The target is a Rieske domain-containing protein with this sequence: MFIALERLINLDEGYRRSFQVAGRSLLLLVVEGQPVLLENRCPHQGASLHDASLQGRVLRCARHGVEFDLRSGQALNAQCTGLSLLHTAYDGDRIGVDL

The starting binder is a nanobody (VHH) with this sequence: DVQLVESGGGLVQAGGSLGLSCAASGTRYVIYLMGWYRQAPGKQREMVATSAISGKITYADSAKGRFTISRDNAKNTVYLQMNSLKPEDTAVYYCNYVVLRKGLGKVDYWGQGTQVTVSS

In silico complex, binder last:
Amino acid sequence: MFIALERLINLDEGYRRSFQVAGRSLLLLVVEGQPVLLENRCPHQGASLHDASLQGRVLRCARHGVEFDLRSGQALNAQCTGLSLLHTAYDGDRIGVDL
Amino acid sequence: DVQLVESGGGLVQAGGSLGLSCAASGTRYVIYLMGWYRQAPGKQREMVATSAISGKITYADSAKGRFTISRDNAKNTVYLQMNSLKPEDTAVYYCNYVVLRKGLGKVDYWGQGTQVTVSS
Repeated sequence: MFIALERLINLDEGYRRSFQVAGRSLLLLVVEGQPVLLENRCPHQGASLHDASLQGRVLRCARHGVEFDLRSGQALNAQCTGLSLLHTAYDGDRIGVDL
Repeated sequence: DVQLVESGGGLVQAGGSLGLSCAASGTRYVIYLMGWYRQAPGKQREMVATSAISGKITYADSAKGRFTISRDNAKNTVYLQMNSLKPEDTAVYYCNYVVLRKGLGKVDYWGQGTQVTVSS
């Protein structure tokens, strides 16, 4: 089932927005021209990633400073599971997710 | 600014195969459409194949069944696999990227082209 999140023309570098979708909090980012969709919770202890800092493709959780690679989702400076990355989906001029 | 770099062109005998690639650098925009066009001497530039971010693919009639376009969104790269090449496929091949930009609508970017020559 496709759930639309955003119009493609609104996606530009530095885009960041959270969405409540089917009981899940999702975070949509645009980094180096790439849309990245992930669950909006840090795998370390569940903090929201909405206020995470971003340098290149490294996302740093604001609560405890755990850093994640946005391509793989892997934690870089802690022993925890990686980000829950979701595949983006597209319908016409919209980006979304199939759940 | 966005720069497109084609590679993979060259000389090949009829019936042969050639793979083209085109990578975008400097892009800060989501790329909506990636495509390949070609221009033979004395002819107008023509579409060969396009691949939309949605996965929709369109081929020119001359390319159907022989050419395959694909794209890697994570690398901002588009590919064209050309099989069963004919001398009439001889042309300069250009990659084209289309982005959607606020206030401007569709914005096209073009590579400088790569020569494909198919000898009989």

Residues are numbered sequentially along each chain, not by an antibody scheme. The site on the target combines hydrophobic residues (Leu8, Ile9, Leu11, Pro35 and Tyr90) with polar Asn10 and Gln34 and several acids (Asp12, Glu13, Glu32, Asp91 and Asp93).

In the starting binder's CDR1, Arg28 rests against target Glu13, Val30 against target Leu11, Val30 and Pro35, and Tyr32 against target Leu8. Ile53 and Ser54 of CDR2 meet target Tyr90. In CDR3, Leu100 covers target Leu8 and Ile9, while Lys102 forms a salt bridge with target Asp12. Framework residues Asn73 and Asn76 hydrogen-bond to target Gln34.

Every structure and binding outcome here is a computed prediction, not a measurement. Each variant is made from and compared with the working design, meaning the best one so far.

True or false: Y29I with K102E would boost the binder's predicted affinity for the target.

Prediction: False; affinity falls sharply, and the starting design is kept. Binder Tyr29 only grazes target Gly33, whereas binder Lys102 pairs with target Asp12. The variant cannot be placed reliably on the target. Glutamate could be repelled by that aspartate, but its effect cannot be separated from the isoleucine's.

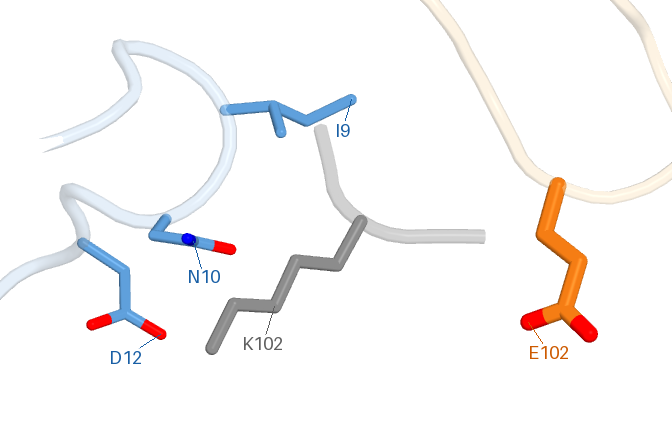
K102E is laid onto the earlier design's pose near target Ile9, Asn10 and Asp12, with the old side chain gray, the new one orange and target residues blue. These views use one predicted model apiece and draw its polar contacts as dashes; a bond that most other predictions lack is treated as absent in the text.

If the binder carried Y29R and Y32F, would its modelled binding get stronger?

Prediction: Yes, it gets stronger, and both substitutions enter the working design. Where tyrosine made little contact, binder Arg29 forms a salt bridge with target Asp12 and a hydrogen bond to the backbone of target Ile9. Binder Phe32 stays against target Leu8 and also meets target Asp93. Meanwhile, binder Lys102 trades its salt bridge for a hydrogen bond to target Asn10. The arginine's new bonds are a plausible source of the gain, though either substitution may contribute.

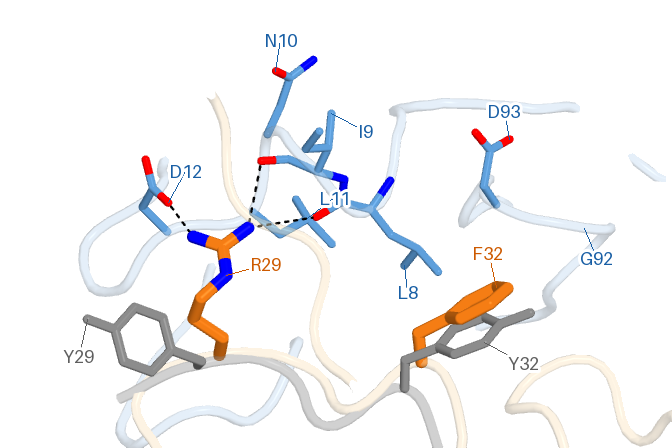
Y29R and Y32F are shown with target Leu8, Ile9, Asn10, Asp12 and Asp93.

How is the computed favorability of binding affected by R29K with S54F?

Prediction: It drops steeply, so neither is adopted. Binder Arg29 holds target Asp12 and the Ile9 backbone, while binder Ser54 lightly brushes target Tyr90 and Gly92. With both replaced, no dependable bound structure emerges. Lysine keeps the charge but lacks arginine's hydrogen-bonding geometry, and phenylalanine is much bulkier than serine; either could matter.

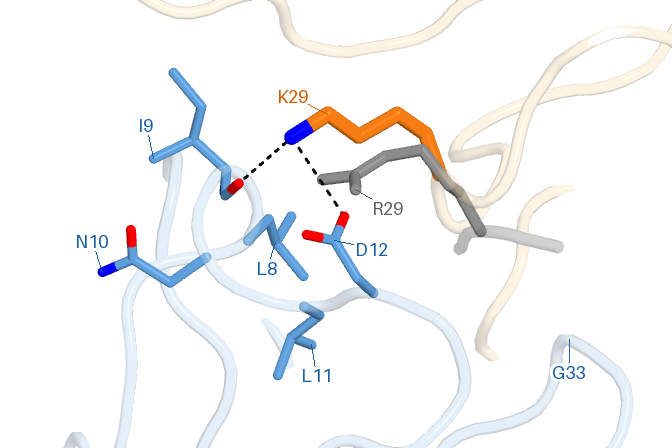
R29K is shown among target Leu8, Ile9, Asp12 and Gly33.

Might the T27F variant be expected to bind the target more poorly?

Prediction: No; it should bind better, and Phe27 joins the working design. At this CDR1 position, both threonine and phenylalanine merely skim target Glu32 and Gly33. Binder Asn76 also loses its hydrogen bond to target Gln34. The contacts do not explain the improvement.

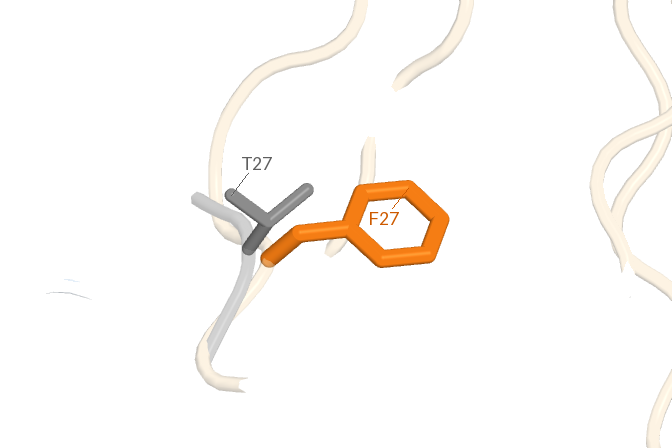
T27F is shown with no target residue close enough to be drawn.

Up, down or flat: how does R29I affect predicted binding?

Prediction: Down, by a wide margin, so Arg29 stays. The binder's arginine forms a salt bridge with target Asp12, and the isoleucine variant finds no convincing position on the target. Lost charge is probably only part of the reason, since the starting design docks with tyrosine here. Isoleucine's branched, wholly nonpolar side chain may also suit this spot poorly.

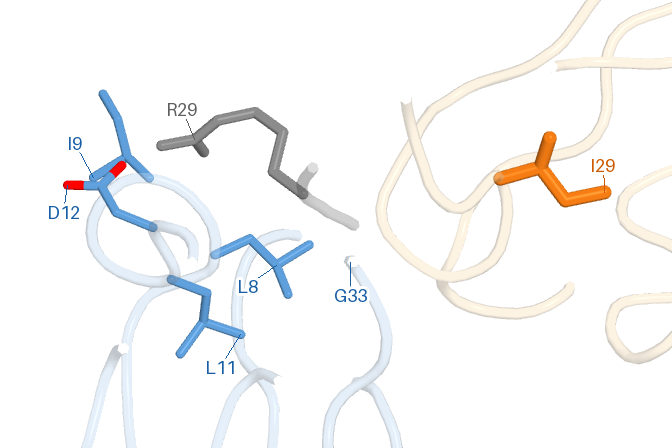
R29I is laid onto the earlier design's pose beside target Leu8, Ile9 and Asp12.

If V30Y and F32S were the only differences from the working design, would predicted binding remain the same?

Prediction: No, it decreases greatly, and the pair is discarded. Binder Val30 nestles against target Leu8 and Pro35, and binder Phe32 against target Leu8 and Asp93. The variant's placement is uncertain. Tyrosine may overfill the valine's space, while serine would take away an aromatic packing surface.

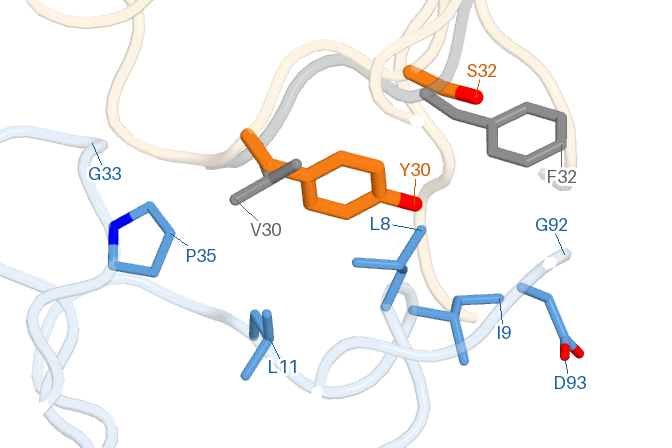
V30Y and F32S are shown with target Leu8, Leu11, Pro35 and Asp93.

True or false: R101F with K102M would raise the computed affinity.

Prediction: False; affinity goes far down, and CDR3 stays unchanged. Binder position 101 scarcely reaches target Ile9 with either side chain. Binder Met102 lies against that isoleucine, giving up lysine's hydrogen bond to target Asn10, although binder Asn76 regains its bond to target Gln34. Removing two positive charges near an acidic site may add to the cost.

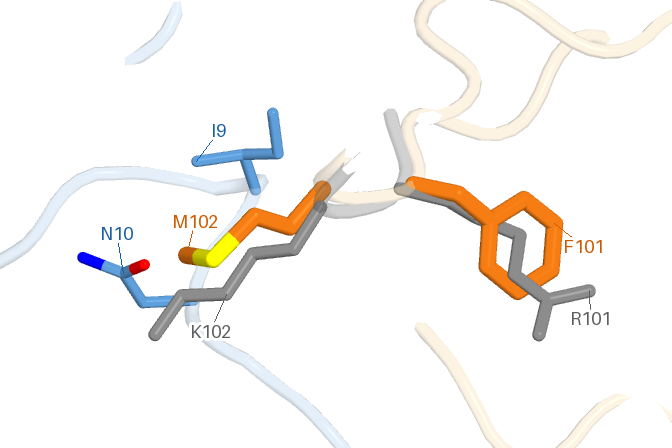
R101F and K102M are shown beside target Ile9 and Asn10.

If the binder carried S54L, would it be expected to bind more strongly?

Prediction: No, binding weakens severely, so the serine is retained. Binder Ser54 sits against target Tyr90, but with leucine there is no trustworthy model of the complex. Leucine often packs well on aromatic rings, so the result suggests that this CDR2 position needs something smaller or more polar.

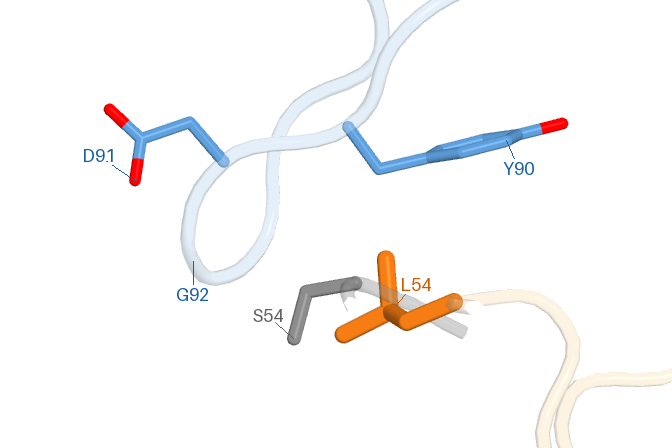
S54L is shown with target Tyr90, Asp91 and Gly92.

What happens to the modelled favorability of binding with F27T and R28S?

Prediction: It goes down a long way, and neither is kept. Binder Ser28 still touches target Glu13 but loses the salt bridge that arginine makes there in the working design. Binder Thr27 has only a faint contact with target Gly33. Because F27T reverses an earlier gain, the lost salt bridge cannot take all the blame.

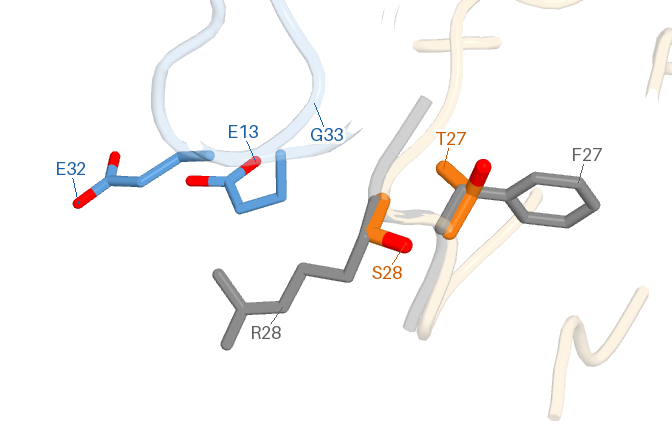
F27T and R28S are shown near target Glu13, Glu32 and Gly33.

Might V30H with K102M be expected to bind more poorly?

Prediction: Yes, far poorer binding is expected, and the working design stands. Binder Val30 contacts target Leu8 and Pro35, and binder Lys102 hydrogen-bonds to target Asn10. The variant yields no reliable arrangement to compare. Histidine is larger and more polar than valine, and methionine cannot donate lysine's hydrogen bond, so both are suspects.

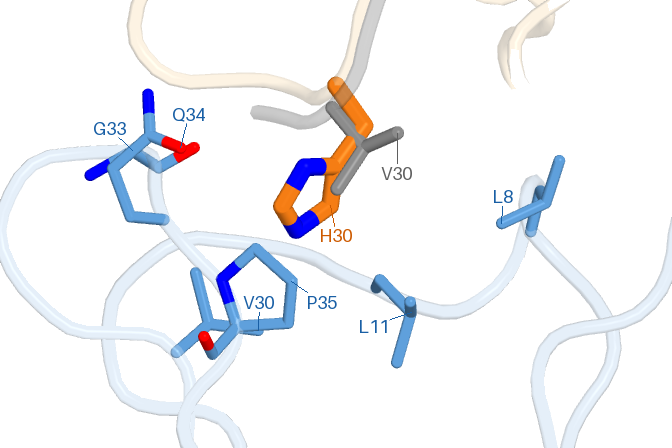
V30H is shown among target Leu8, Leu11, Val30 and Pro35.

Up, down or flat: where do F27Y and R28K take computed binding?

Prediction: Down, sharply, so both are dropped. Binder Lys28 reaches target Glu13 without reproducing arginine's salt bridge, and binder Tyr27 lacks even phenylalanine's light contact. Elsewhere, binder Phe32 leaves target Asp93, while binder Val30 and Leu100 gain contacts with target Val30 and Leu8, respectively. Even conservative substitutions appear able to shift how CDR1 sits.

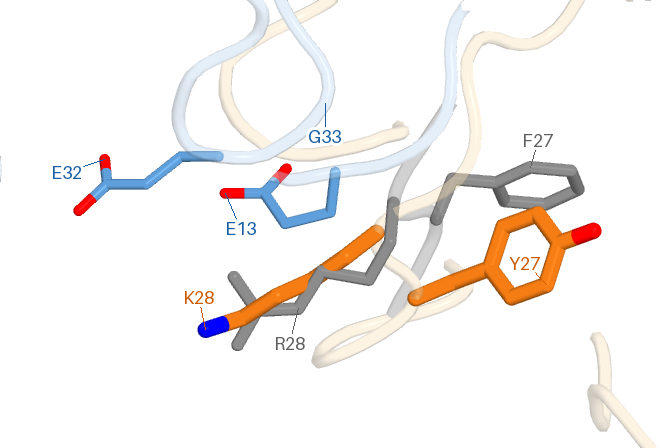
F27Y and R28K are shown with target Glu13, Glu32 and Gly33.

With I53F as the only difference from the working design, would modelled binding hold steady?

Prediction: No, it falls heavily, and Ile53 remains. This CDR2 isoleucine leans on target Tyr90, whereas the phenylalanine variant cannot be positioned with confidence. Both side chains are hydrophobic, which points to size or shape as the likely problem.

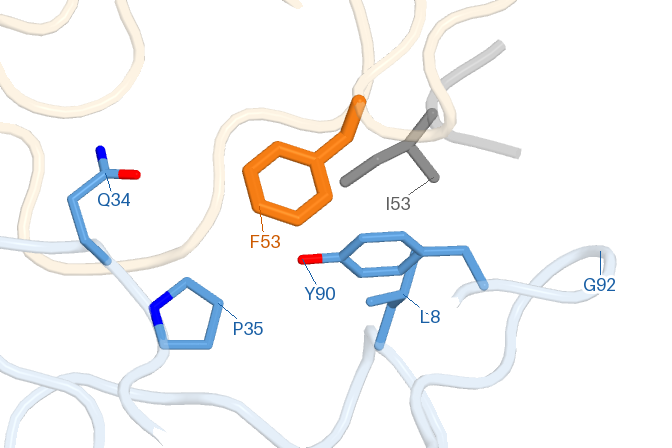
I53F is shown with target Leu8, Gln34, Pro35 and Tyr90.

True or false: R28Y would improve predicted affinity.

Prediction: False; affinity goes down, so Arg28 is kept. Binder Tyr28 settles against target Glu32, abandoning arginine's salt bridge with target Glu13. Binder Phe32 also loses target Asp93. Added contacts from binder Val30 to target Val30 and from binder Asn76 to target Gln34 apparently do not compensate. This single substitution supports a preference for arginine beside the target's glutamate.

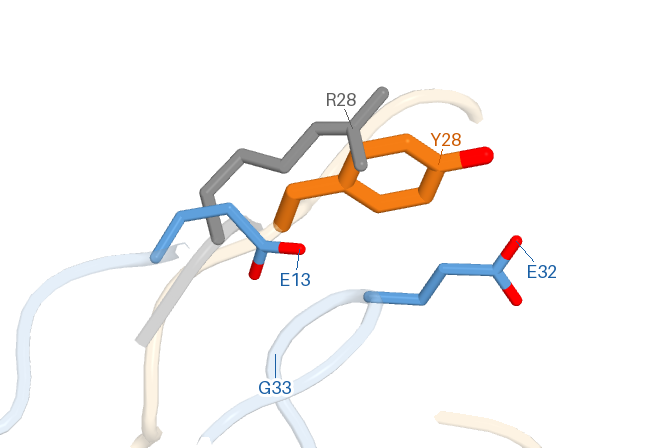
R28Y is shown near target Glu13, Glu32 and Gly33.

If the binder carried F32H, would its computed binding strengthen?

Prediction: No, it becomes much weaker, and Phe32 stays. Binder His32 keeps the contact with target Leu8 but not the one with target Asp93. Again, binder Val30 gains target Val30 and binder Asn76 bonds to target Gln34. The smaller, more polar ring probably covers this patch less well than phenylalanine does.

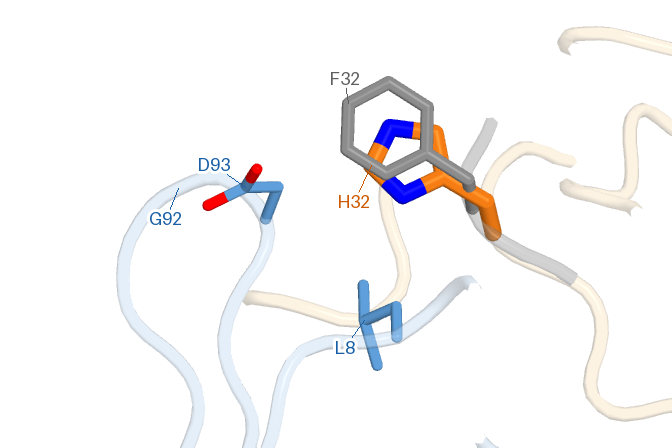
F32H is shown with target Leu8, Gly92 and Asp93.

How is the predicted favorability of binding affected by S54D?

Prediction: It goes up, and Asp54 enters the working design. The binder's serine rests on target Tyr90; aspartate keeps that contact, extends to target Asp91 and Gly92, and hydrogen-bonds to the glycine's backbone. This places two negative charges close together, at binder Asp54 and target Asp91. The added bond and packing seem to outweigh that repulsion.

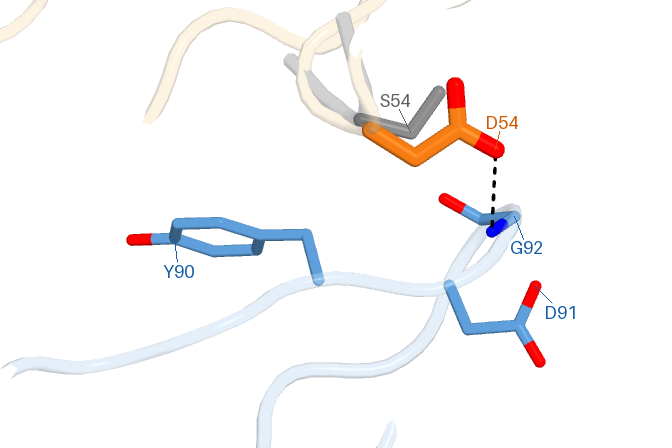
S54D is shown beside target Tyr90, Asp91 and Gly92.

Might D54Q with R101V be expected to weaken binding?

Prediction: Yes, poorer binding is expected, and neither is adopted. Binder Gln54 touches target Tyr90 and Asp91 without the charge conflict, but loses the bond to target Gly92. Binder Val101, like arginine, hardly meets target Ile9. In CDR1, Arg28 gains a backbone hydrogen bond with target Glu13, but Arg29 loses its bond to the backbone of target Leu8, Val30 parts from that leucine, and Phe32 leaves target Asp93. The cost may thus be spread across the interface, and neither substitution is isolated.

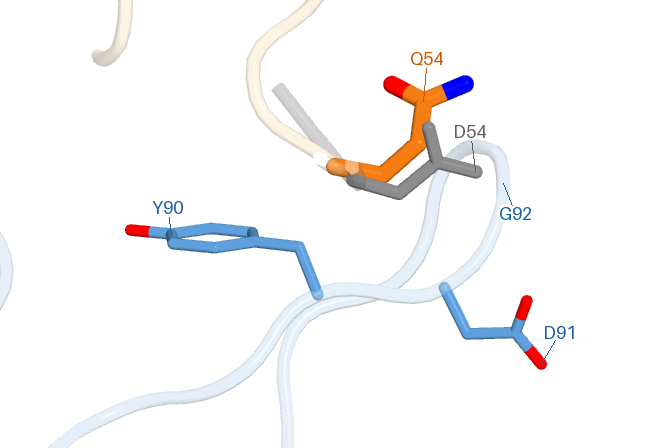
D54Q is shown with target Tyr90, Asp91 and Gly92.

Up, down or flat: how do F27L and F32G affect modelled binding?

Prediction: Far down, so both phenylalanines remain. Binder Phe27 only brushes target Glu32 and Gly33, while binder Phe32 lies on target Leu8 and Asp93. The variant has no well-defined bound position. Glycine removes that packing surface and may loosen CDR1, though the leucine could also contribute.

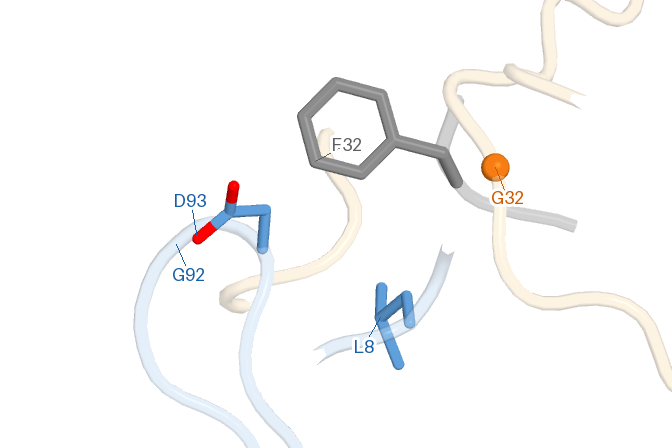
F32G is laid onto the earlier design's pose near target Leu8, Gly92 and Asp93.

If R29N were the only difference from the working design, would predicted binding stay the same?

Prediction: No, it decreases, and Arg29 is retained. Here the binder's arginine forms a salt bridge with target Asp12 and a hydrogen bond to the backbone of target Leu8. Asparagine offers only a hydrogen bond to the aspartate. Binder Arg28 gains a backbone bond with target Glu13, and binder Val30 reaches target Leu11. Keeping a polar link may explain why the loss is milder than with isoleucine.

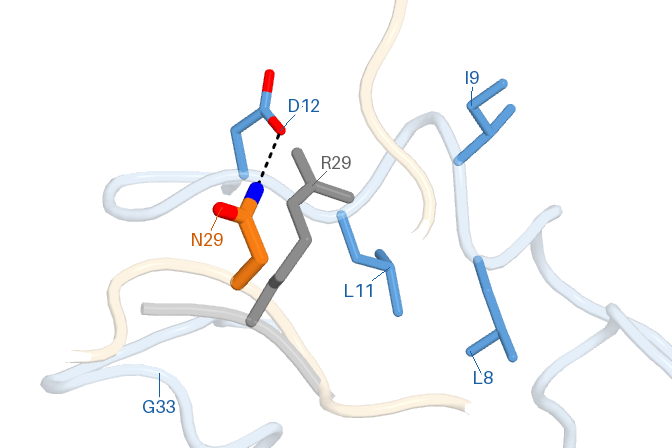
R29N is shown among target Leu8, Ile9, Leu11 and Asp12.

The best design overall carries T27F, Y29R, Y32F and S54D. It is predicted to bind far better than the start, with a confidently modelled interface.

Its sequence is: DVQLVESGGGLVQAGGSLGLSCAASGFRRVIFLMGWYRQAPGKQREMVATSAIDGKITYADSAKGRFTISRDNAKNTVYLQMNSLKPEDTAVYYCNYVVLRKGLGKVDYWGQGTQVTVSS

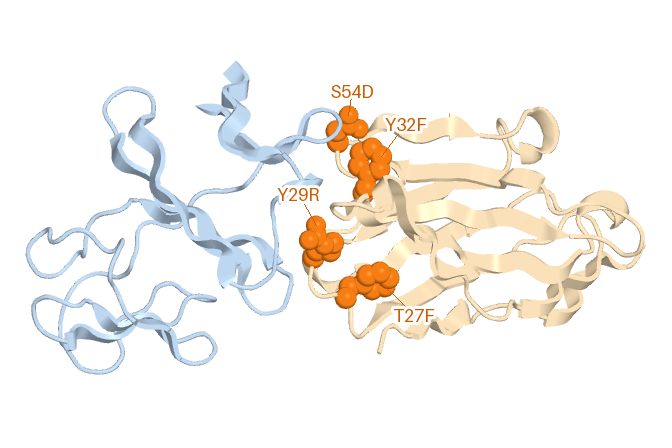
The whole final complex is shown with the target pale blue, the binder pale orange and the side chains that differ from the start as orange spheres.

Against this target, the predictions favor a CDR1 that combines positive charge with well-fitted hydrophobic groups. Binder Arg28 belongs beside target Glu13, and binder Arg29 links target Asp12 with the nearby backbone. Binder Val30 and Phe32 cover target Leu8, extending to target Pro35 and Asp93, respectively. Phenylalanine is also favored at binder position 27, for reasons the contacts leave open.

In CDR2, the predictions favor Ile53 against target Tyr90 and the short, polar Asp54, which bonds to the backbone of target Gly92. In CDR3, Leu100 and Lys102 cover target Ile9 and Asn10, though the leucine is never varied and the lysine never varied alone.

Single substitutions in the binder argue against tyrosine at 28, isoleucine or asparagine at 29, histidine at 32, phenylalanine at 53 and leucine at 54. Paired substitutions suggest, less firmly, avoiding larger rings at 30, very small residues at 32, lysine in place of either CDR1 arginine, and the loss of positive charge from CDR3.